Q: What is the target, and where is the site?

A: It is a Pseudomonas transcription factor zinc-finger domain-containing protein, possibly just one domain of it. The site combines loops with parts of strands and helices.

Q: Here is the target: MACLICGATAIELLSAGHFVEMDCPECGYYGIPKELVDEISIREQKLHVERTRAYLAMRAENKQSPWITPVDINIHQLFVITPV

And the starting nanobody: EVQLVESGGGLVQPGGSLRLSCAASGFTFSNYMMGWFRQAPGQEREFVALILPGDGYTDYEDSAKGRFTISRDNAKNTVYLQMNSLKPEDTGVYFCAANSSGRTRIDAWDYWGQGTQVTVSS

Predicted structure:
Amino acid sequence: MACLICGATAIELLSAGHFVEMDCPECGYYGIPKELVDEISIREQKLHVERTRAYLAMRAENKQSPWITPVDINIHQLFVITPV
Amino acid sequence: EVQLVESGGGLVQPGGSLRLSCAASGFTFSNYMMGWFRQAPGQEREFVALILPGDGYTDYEDSAKGRFTISRDNAKNTVYLQMNSLKPEDTGVYFCAANSSGRTRIDAWDYWGQGTQVTVSS
């Protein structure tokens, strides 16, 4: 399974709900809604590797759950910006 | 000491509504993912709904979508489950749970309530 952030080989974990939960050796553990994963794929968007890793590291430092939701992407600018 | 105390269960007819509450204490409520699970007799405990800390993102098992609403009030350390359009298959003991890790599989939840019985029967 490829990491949704950096593309490295990662392990997809069992989920009780509708999330993709990943354990990536480079990015760590994170969860992201399946609906958001599908939207990212349809719109050919990409998560910015270094900004997303910094966000996840901040969550870990604050002992907060490492989730990536649409709100998090907007607040922390986690998408790669494609020039017009 | 951590406590999760569910209330609001009862007997209701098909099509009826119930609102469950879960009062939490002993941990930093606003940092925890909160969830509801249910267990019918002879069945394993099943995921029903969850709500993330922070932005309050929600997820529901498929049959609950459009009928159930999970919400939280961080000021009252309370999570709720509004259940509408109840069906006999919703019958079971409903458990409140709290989760600091963010992993959703059932064995990853840190704290559990005692449960409240919901019975949907004509």
């Amino acid at each position: 399974m490829a990491c949704l952030i950096c593309g490295a080989t990662a392990i997809e974990l069992l989920s009780a709900g509708h999330f993709v939960e990943m354990d990536c050796p480079e990015c760590g553990y994170y969860g992201i809604p399946k609906e958001l994963v599908d939207e990212i794929s349809i719109r050919e968007q990409k998560l910015h590797v270094e900004r997303t890793r910094a966000y996840l590291a901040m969550r870990a430092e604050n002992k907060q759950s490492p989730w990536i939701t649409p709100v998090d992407i907007n607040i922390h600018q986690l998408f790669v910006i494609t020039p017009v | 000491e951590v406590q999760l105390v569910e209330s609001g269960g009862g007997l209701v007819q098909p099509g009826g509504s119930l609102r469950l509450s879960c009062a939490a204490s002993g941990f930093t409520f606003s940092n925890y993912m909160m969830g509801w699970f249910r267990q019918a007799p002879g069945q394993e405990r099943e995921f029903v709904a969850l709500i993330l800390p922070g932005d309050g993102y929600t997820d529901y098992e498929d049959s609950a979508k459009g009928r159930f609403t999970i919400s939280r009030d961080n000021a009252k350390n309370t999570v709720y489950l509004q259940m509408n359009s109840l069906k006999p298959e919703d019958t079971g003991v409903y458990f409140c749970a709290a989760n600091s890790s963010g992993r959703t599989r059932i064995d990853a939840w840190d704290y559990w309530g005692q449960g409240t019985q919901v019975t949907v029967s004509s």

How are mutations judged?

A: Structures are predicted and each effect comes from a model's assessment of the interface, so nothing is measured. Numbering is sequential along each chain, without an antibody scheme. Mutated residues are always the nanobody's, and their contact partners the target's.

Q: What about threonine in place of Leu50 and valine in place of Thr104?

A: Leu50, in CDR2, rests against Phe19; Thr104, in CDR3, hydrogen-bonds to Ser15, Ala16 and Glu21. Predicted affinity decreases sharply, and the model finds no reliable placement. Losing Thr104's hydroxyl may matter, though neither mutation is isolated.

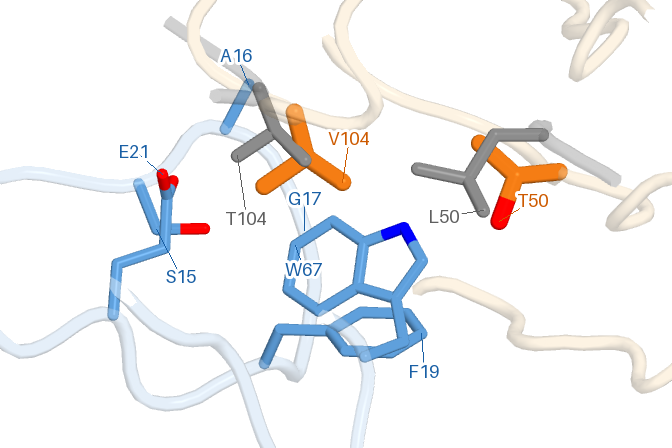
Mutations to Val104 and Thr50 near target Phe19 and Glu21, with old side chains gray, new ones orange and target residues blue. In every panel, a dashed line is a polar contact in that particular model; the text goes by what most predictions agree on, which may be fewer bonds.

Q: From the start again, isoleucine in place of Leu50 and aspartate in place of Pro53?

A: Leu50 contacts Phe19, while Pro53, also in CDR2, grazes Ser65. The modelled interaction gets stronger, making this variant the current lead. Ile50 only brushes Phe19, but Asp53 forms a salt bridge with Arg59 and hydrogen bonds with Ser65, plausibly contributing.

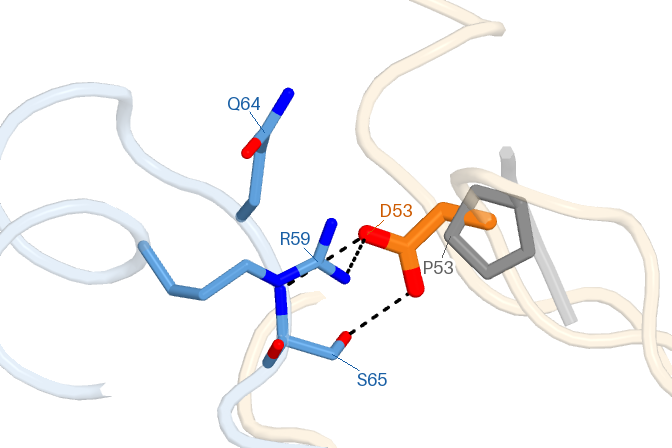
Aspartate in place of Pro53, near target Arg59 and Ser65.

Q: Building on that, aspartate in place of Gly56 and asparagine in place of Ser100?

A: Gly56, in CDR2, has no steady partner; Ser100, in CDR3, skims Ser65. Predicted affinity is about unchanged, so the lead stays. Asn100 bonds to Lys63's backbone and Ser65, perhaps offset by binder Gly102 losing a bond to Trp67.

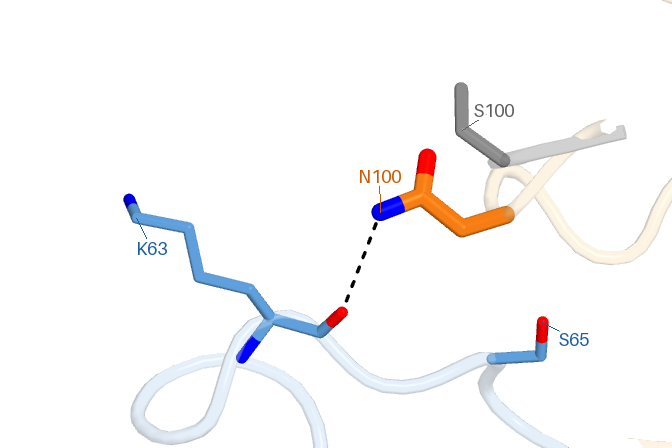
Asparagine in place of Ser100, near target Lys63 and Ser65.

Q: What of asparagine in place of Asp59, tyrosine in place of Arg103 and threonine in place of Arg105?

A: Asp59, in CDR2, hydrogen-bonds to His18. In CDR3, Arg103 contacts Leu13 and Tyr29, and Arg105 grazes Leu14 and Ala16. This is expected to hurt greatly. Asn59 bonds only to His18's backbone, and Tyr103 loses Leu13 and the bond to Tyr29. Either loss could outweigh Thr105's contact with Leu14.

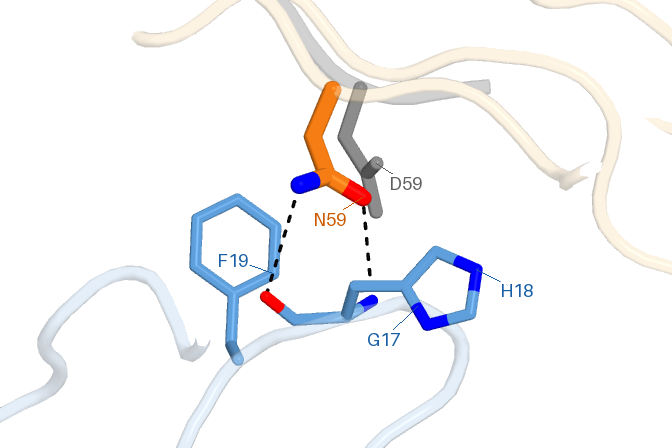
Asparagine in place of Asp59, near target His18 and Phe19.

Q: And asparagine in place of Ser100 with arginine in place of Ser101?

A: These CDR3 serines lightly touch the target, Ser100 at Ser65 and Ser101 at Tyr29 and Pro66. The modelled interaction holds about level, leaving the lead in place. Asn100 bonds to Lys63's backbone and binder Asn31 to Asn62 and Gln64, while Arg101 makes little contact. Backbone bonds lost by binder Gly102 and Arg103 may cancel the gains.

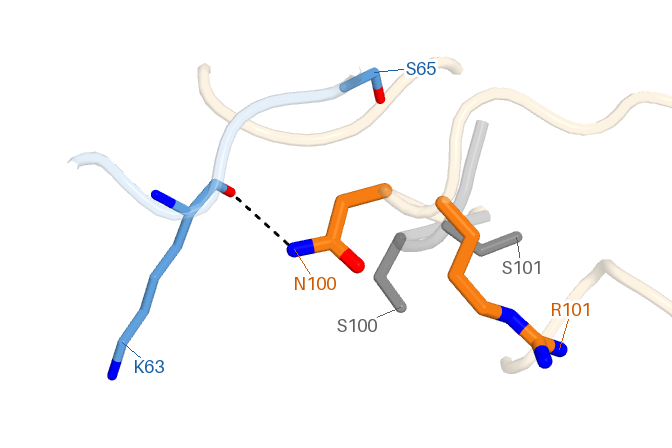
Mutations to Asn100 and Arg101, near target Lys63 and Ser65.

Q: Isoleucine in place of Asp53, with histidine in place of Arg105?

A: Asp53 engages Arg59 and Ser65; Arg105 skims Leu14. The modelled interaction gets weaker. Ile53 lies against Gln64 and His105 against Leu14, probably poor compensation for the salt bridge and hydrogen bonds.

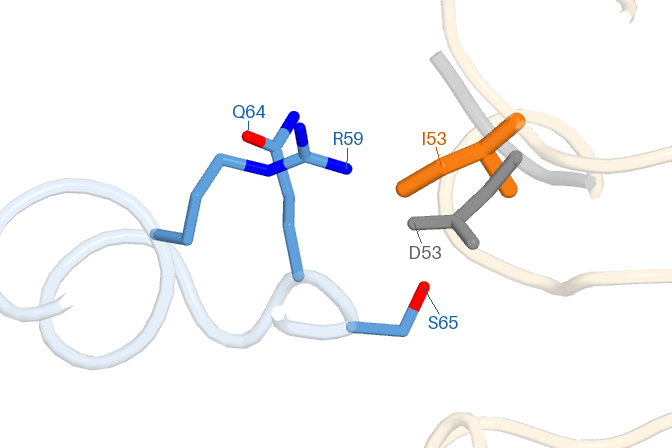
Isoleucine in place of Asp53, near target Arg59, Gln64 and Ser65.

Q: How about valine in place of Leu52, glycine in place of Asp53 and asparagine in place of Arg105?

A: Leu52, in CDR2, leans on Trp67, Asp53 holds Arg59 and Ser65, and Arg105 brushes Leu14. This variant is much less likely to bind, by the model. Val52 keeps Trp67 and Asn105 meets Leu14, but Asp53's polar contacts vanish, possibly part of the cause.

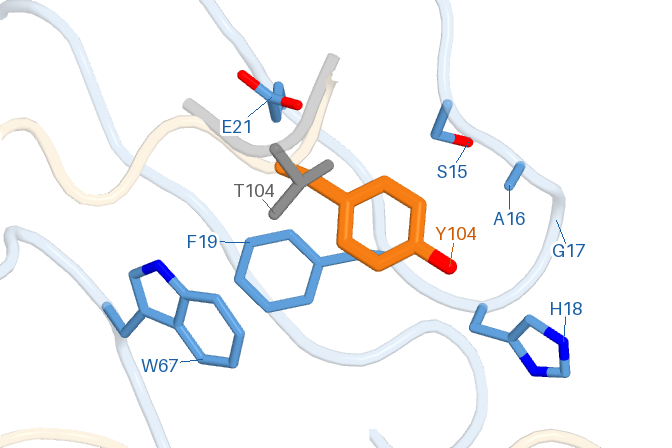
Mutations to Gly53 and Val52, near target Arg59, Ser65 and Trp67.

Q: What about leucine in place of Asp59 and tyrosine in place of Thr104?

A: Asp59 bonds to His18, and Thr104 to Ser15, Ala16 and Glu21. Predicted affinity decreases steeply, with no dependable arrangement of the complex. Leucine's side chain cannot hydrogen-bond and tyrosine may be too bulky, but their effects cannot be separated.

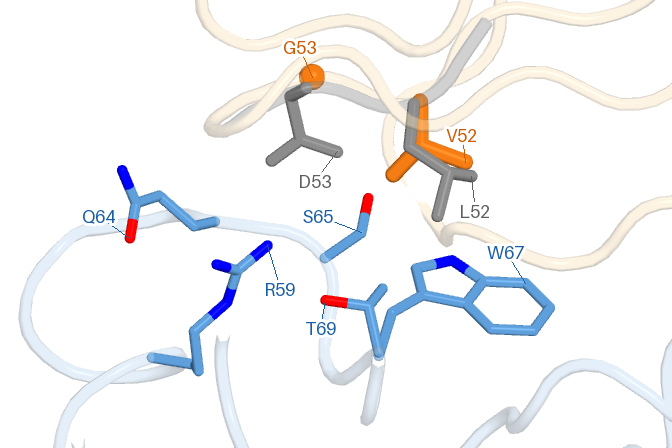
Tyrosine in place of Thr104, near target Ser15, Ala16 and Glu21.

Q: Leucine in place of Ile50, threonine in place of Asp55 and asparagine in place of Ser100?

A: Ile50 grazes Phe19, and Ser100 grazes Ser65. Asp55, in CDR2, bonds to Thr69 and touches Val71, close to the similarly charged Asp72. Predicted affinity hardly moves, so the lead remains. Leu50 rests on Phe19 and Asn100 bonds to Lys63. Thr55 removes the like charge but loses Thr69, perhaps an even trade.

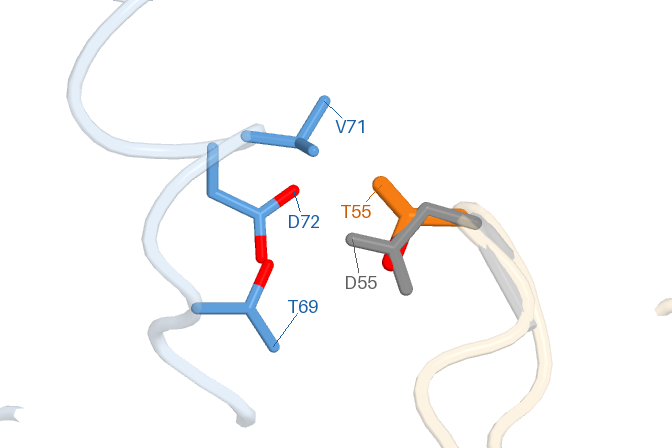
Threonine in place of Asp55, near target Thr69, Val71 and Asp72.

Q: And leucine in place of Ile50, asparagine in place of Asp55 and valine in place of Ile106?

A: Ile50 skims Phe19, Asp55 bonds to Thr69, and Ile106, in CDR3, lacks a steady partner. The model sees little difference, and the lead stands. Leu50 meets Phe19 and Asn55 bonds to both Thr69 and Asp72; the contacts don't explain why nothing is gained.

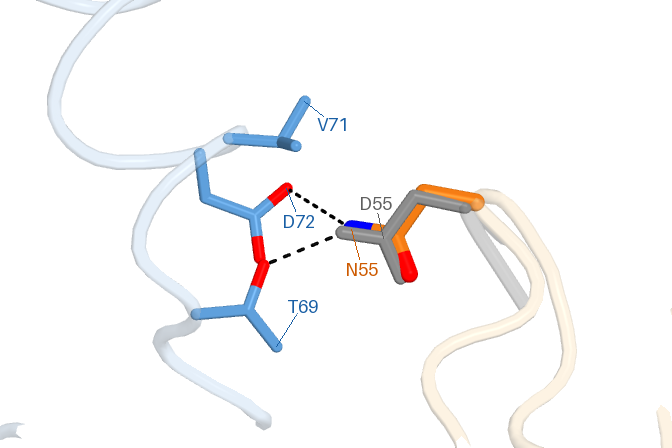
Asparagine in place of Asp55, near target Thr69, Val71 and Asp72.

Q: What of aspartate in place of Asn99 and arginine in place of Ser101?

A: Asn99, in CDR3, makes no lasting contact; Ser101 brushes Tyr29 and Pro66. Predicted affinity increases, and this becomes the current lead. Both new residues scarcely reach the target, so the effect may be indirect: binder Met33 gains Trp67, Leu52 gains Phe19 and Ser100 bonds to Ser65, although some CDR3 contacts go.

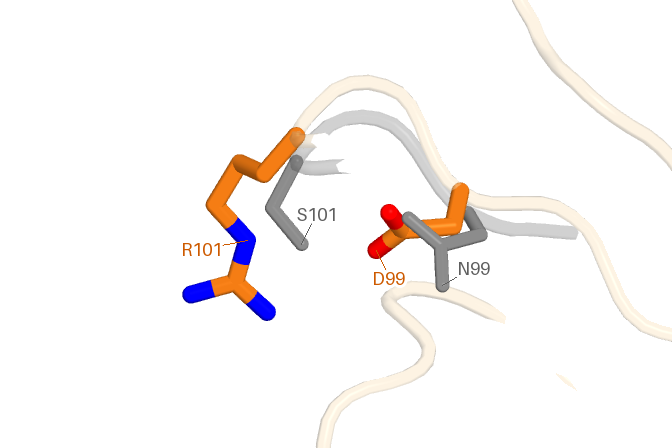
Aspartate in place of Asn99 and arginine in place of Ser101.

Q: Asparagine in place of Met33, with leucine in place of Arg103?

A: Met33, in CDR1, lies against Trp67, and Arg103 against Tyr29. The modelled interaction gets much weaker. Asn33 bonds to Ser65 and Leu103 touches Glu21, Tyr29 and Trp67. Losing methionine's hydrophobic contact and two CDR3 backbone bonds may outweigh these.

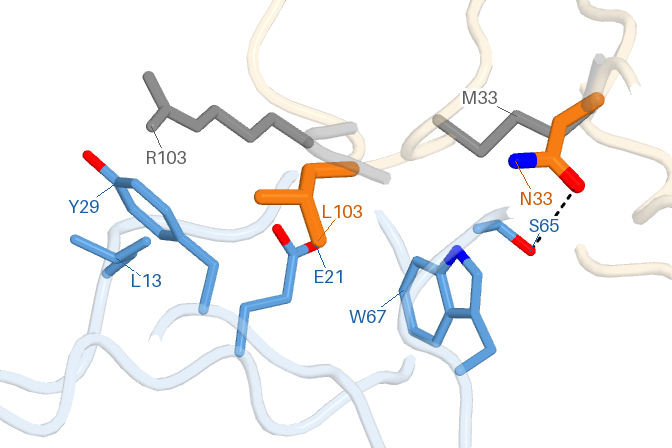
Mutations to Leu103 and Asn33, near target Tyr29, Ser65 and Trp67.

Q: How about lysine in place of Asp53 and tyrosine in place of Gly102?

A: Asp53 pairs with Arg59, and Gly102's backbone, in CDR3, bonds to Tyr29. This is expected to hurt badly, and no credible complex emerges. Lysine could repel Arg59, and tyrosine may not fit glycine's space.

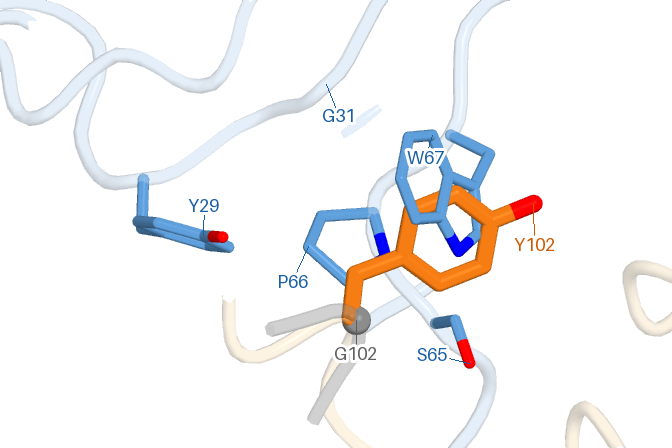
Tyrosine in place of Gly102, overlaid on the earlier design's pose near target Tyr29 and Trp67.

Q: And threonine in place of Asp55, aspartate in place of Gly56 and asparagine in place of Ser100?

A: Asp55 bonds to Thr69 near Asp72, Gly56 has no steady partner, and Ser100 bonds to Ser65. The combination is expected to help and becomes the current lead. Thr55 keeps the Thr69 bond, Asp56 stays free, Asn100 bonds to Lys63 and Ser65, and binder Asn31 engages Asn62 and Gln64. All three mutations appeared in neutral variants, so the benefit seems to depend on context.

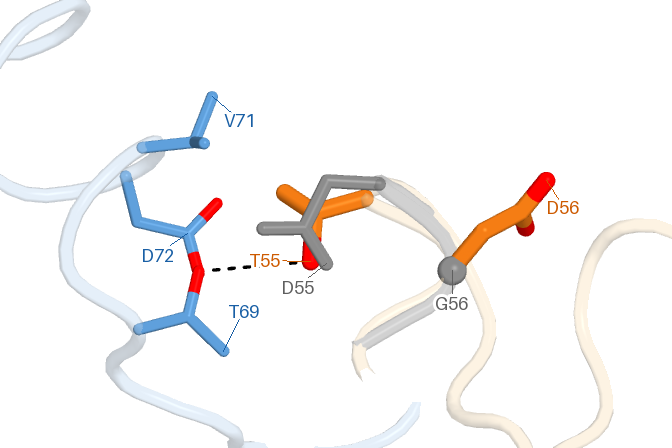
Mutations to Thr55 and Asp56, near target Thr69, Val71 and Asp72.

Q: What about isoleucine in place of Tyr57 and serine in place of Asn100?

A: Tyr57, in CDR2, spans Phe19, Pro33, Thr69 and Pro70; Asn100 holds Lys63 and Ser65. Predicted affinity decreases greatly. Ile57 reaches only Pro33 and Thr69, and Ser100 loses Lys63. Both smaller side chains may simply fall short.

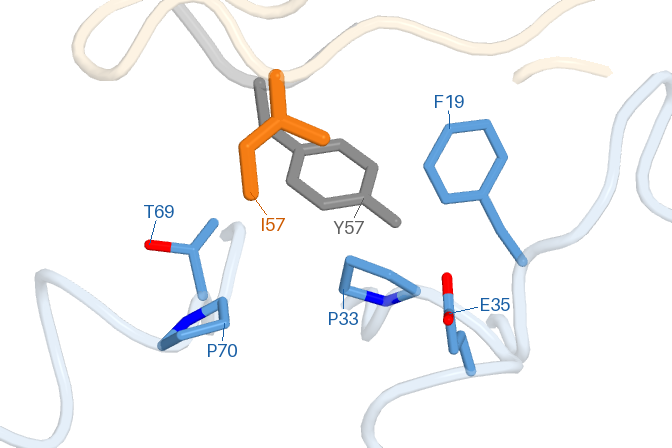
Isoleucine in place of Tyr57, near target Phe19, Pro33, Thr69 and Pro70.

Q: Leucine in place of Ile50, with isoleucine in place of Asp59?

A: Both touch Phe19, and Asp59 bonds to His18. The variant is far less likely to bind, by the model. Phe19 contact persists, but Ile59 loses the His18 hydrogen bonds. That is the likelier cause, since earlier variants tolerate Leu50.

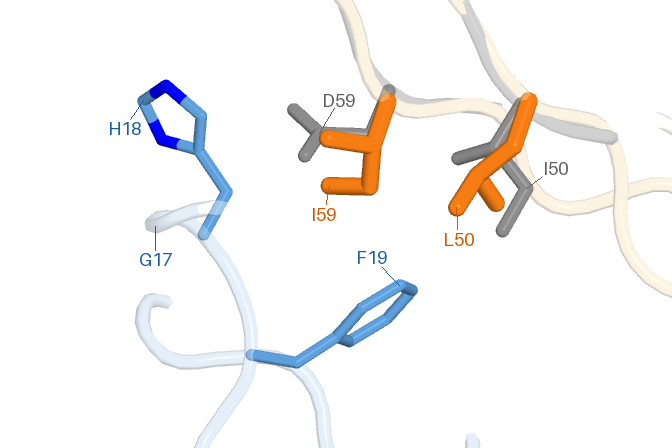
Mutations to Ile59 and Leu50, near target His18 and Phe19.

Q: Which design is best overall?

A: The lead carrying Ile50, Asp53, Thr55, Asp56, Asp99, Asn100 and Arg101. Its interface is confidently modelled, with predicted affinity far above the start.

Its sequence is: EVQLVESGGGLVQPGGSLRLSCAASGFTFSNYMMGWFRQAPGQEREFVAIILDGTDYTDYEDSAKGRFTISRDNAKNTVYLQMNSLKPEDTGVYFCAADNRGRTRIDAWDYWGQGTQVTVSS

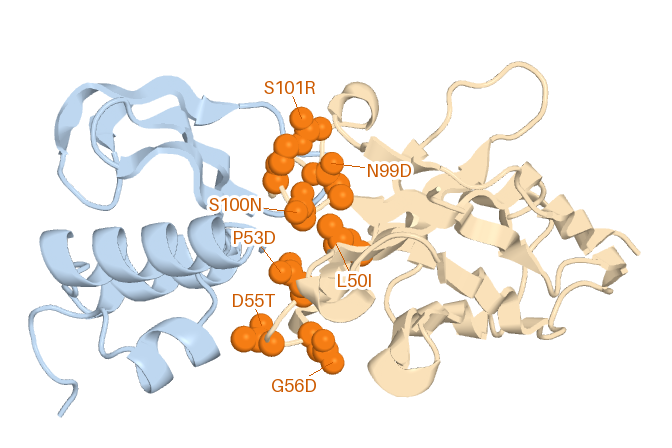
The final complex, with the target pale blue, the binder pale orange and changed side chains as orange spheres.

Q: What does this target want from a binder?

A: The predictions favor aspartate at binder position 53 for target Arg59 and Ser65, aspartate at 59 for His18, and threonine at 104 for Ser15 and Glu21. They favor hydrophobic side chains at 33, 50 and 52 around target Phe19 and Trp67, a broad aromatic at 57, and Gly102 and Arg103 beside target Tyr29. Binder Asp99 with Arg101, then Thr55, Asp56 and Asn100, help as groups. Though mutations always come in combination, the predictions argue against removing the aspartates at 53 or 59, shrinking 57, or adding bulk at 102 or 104.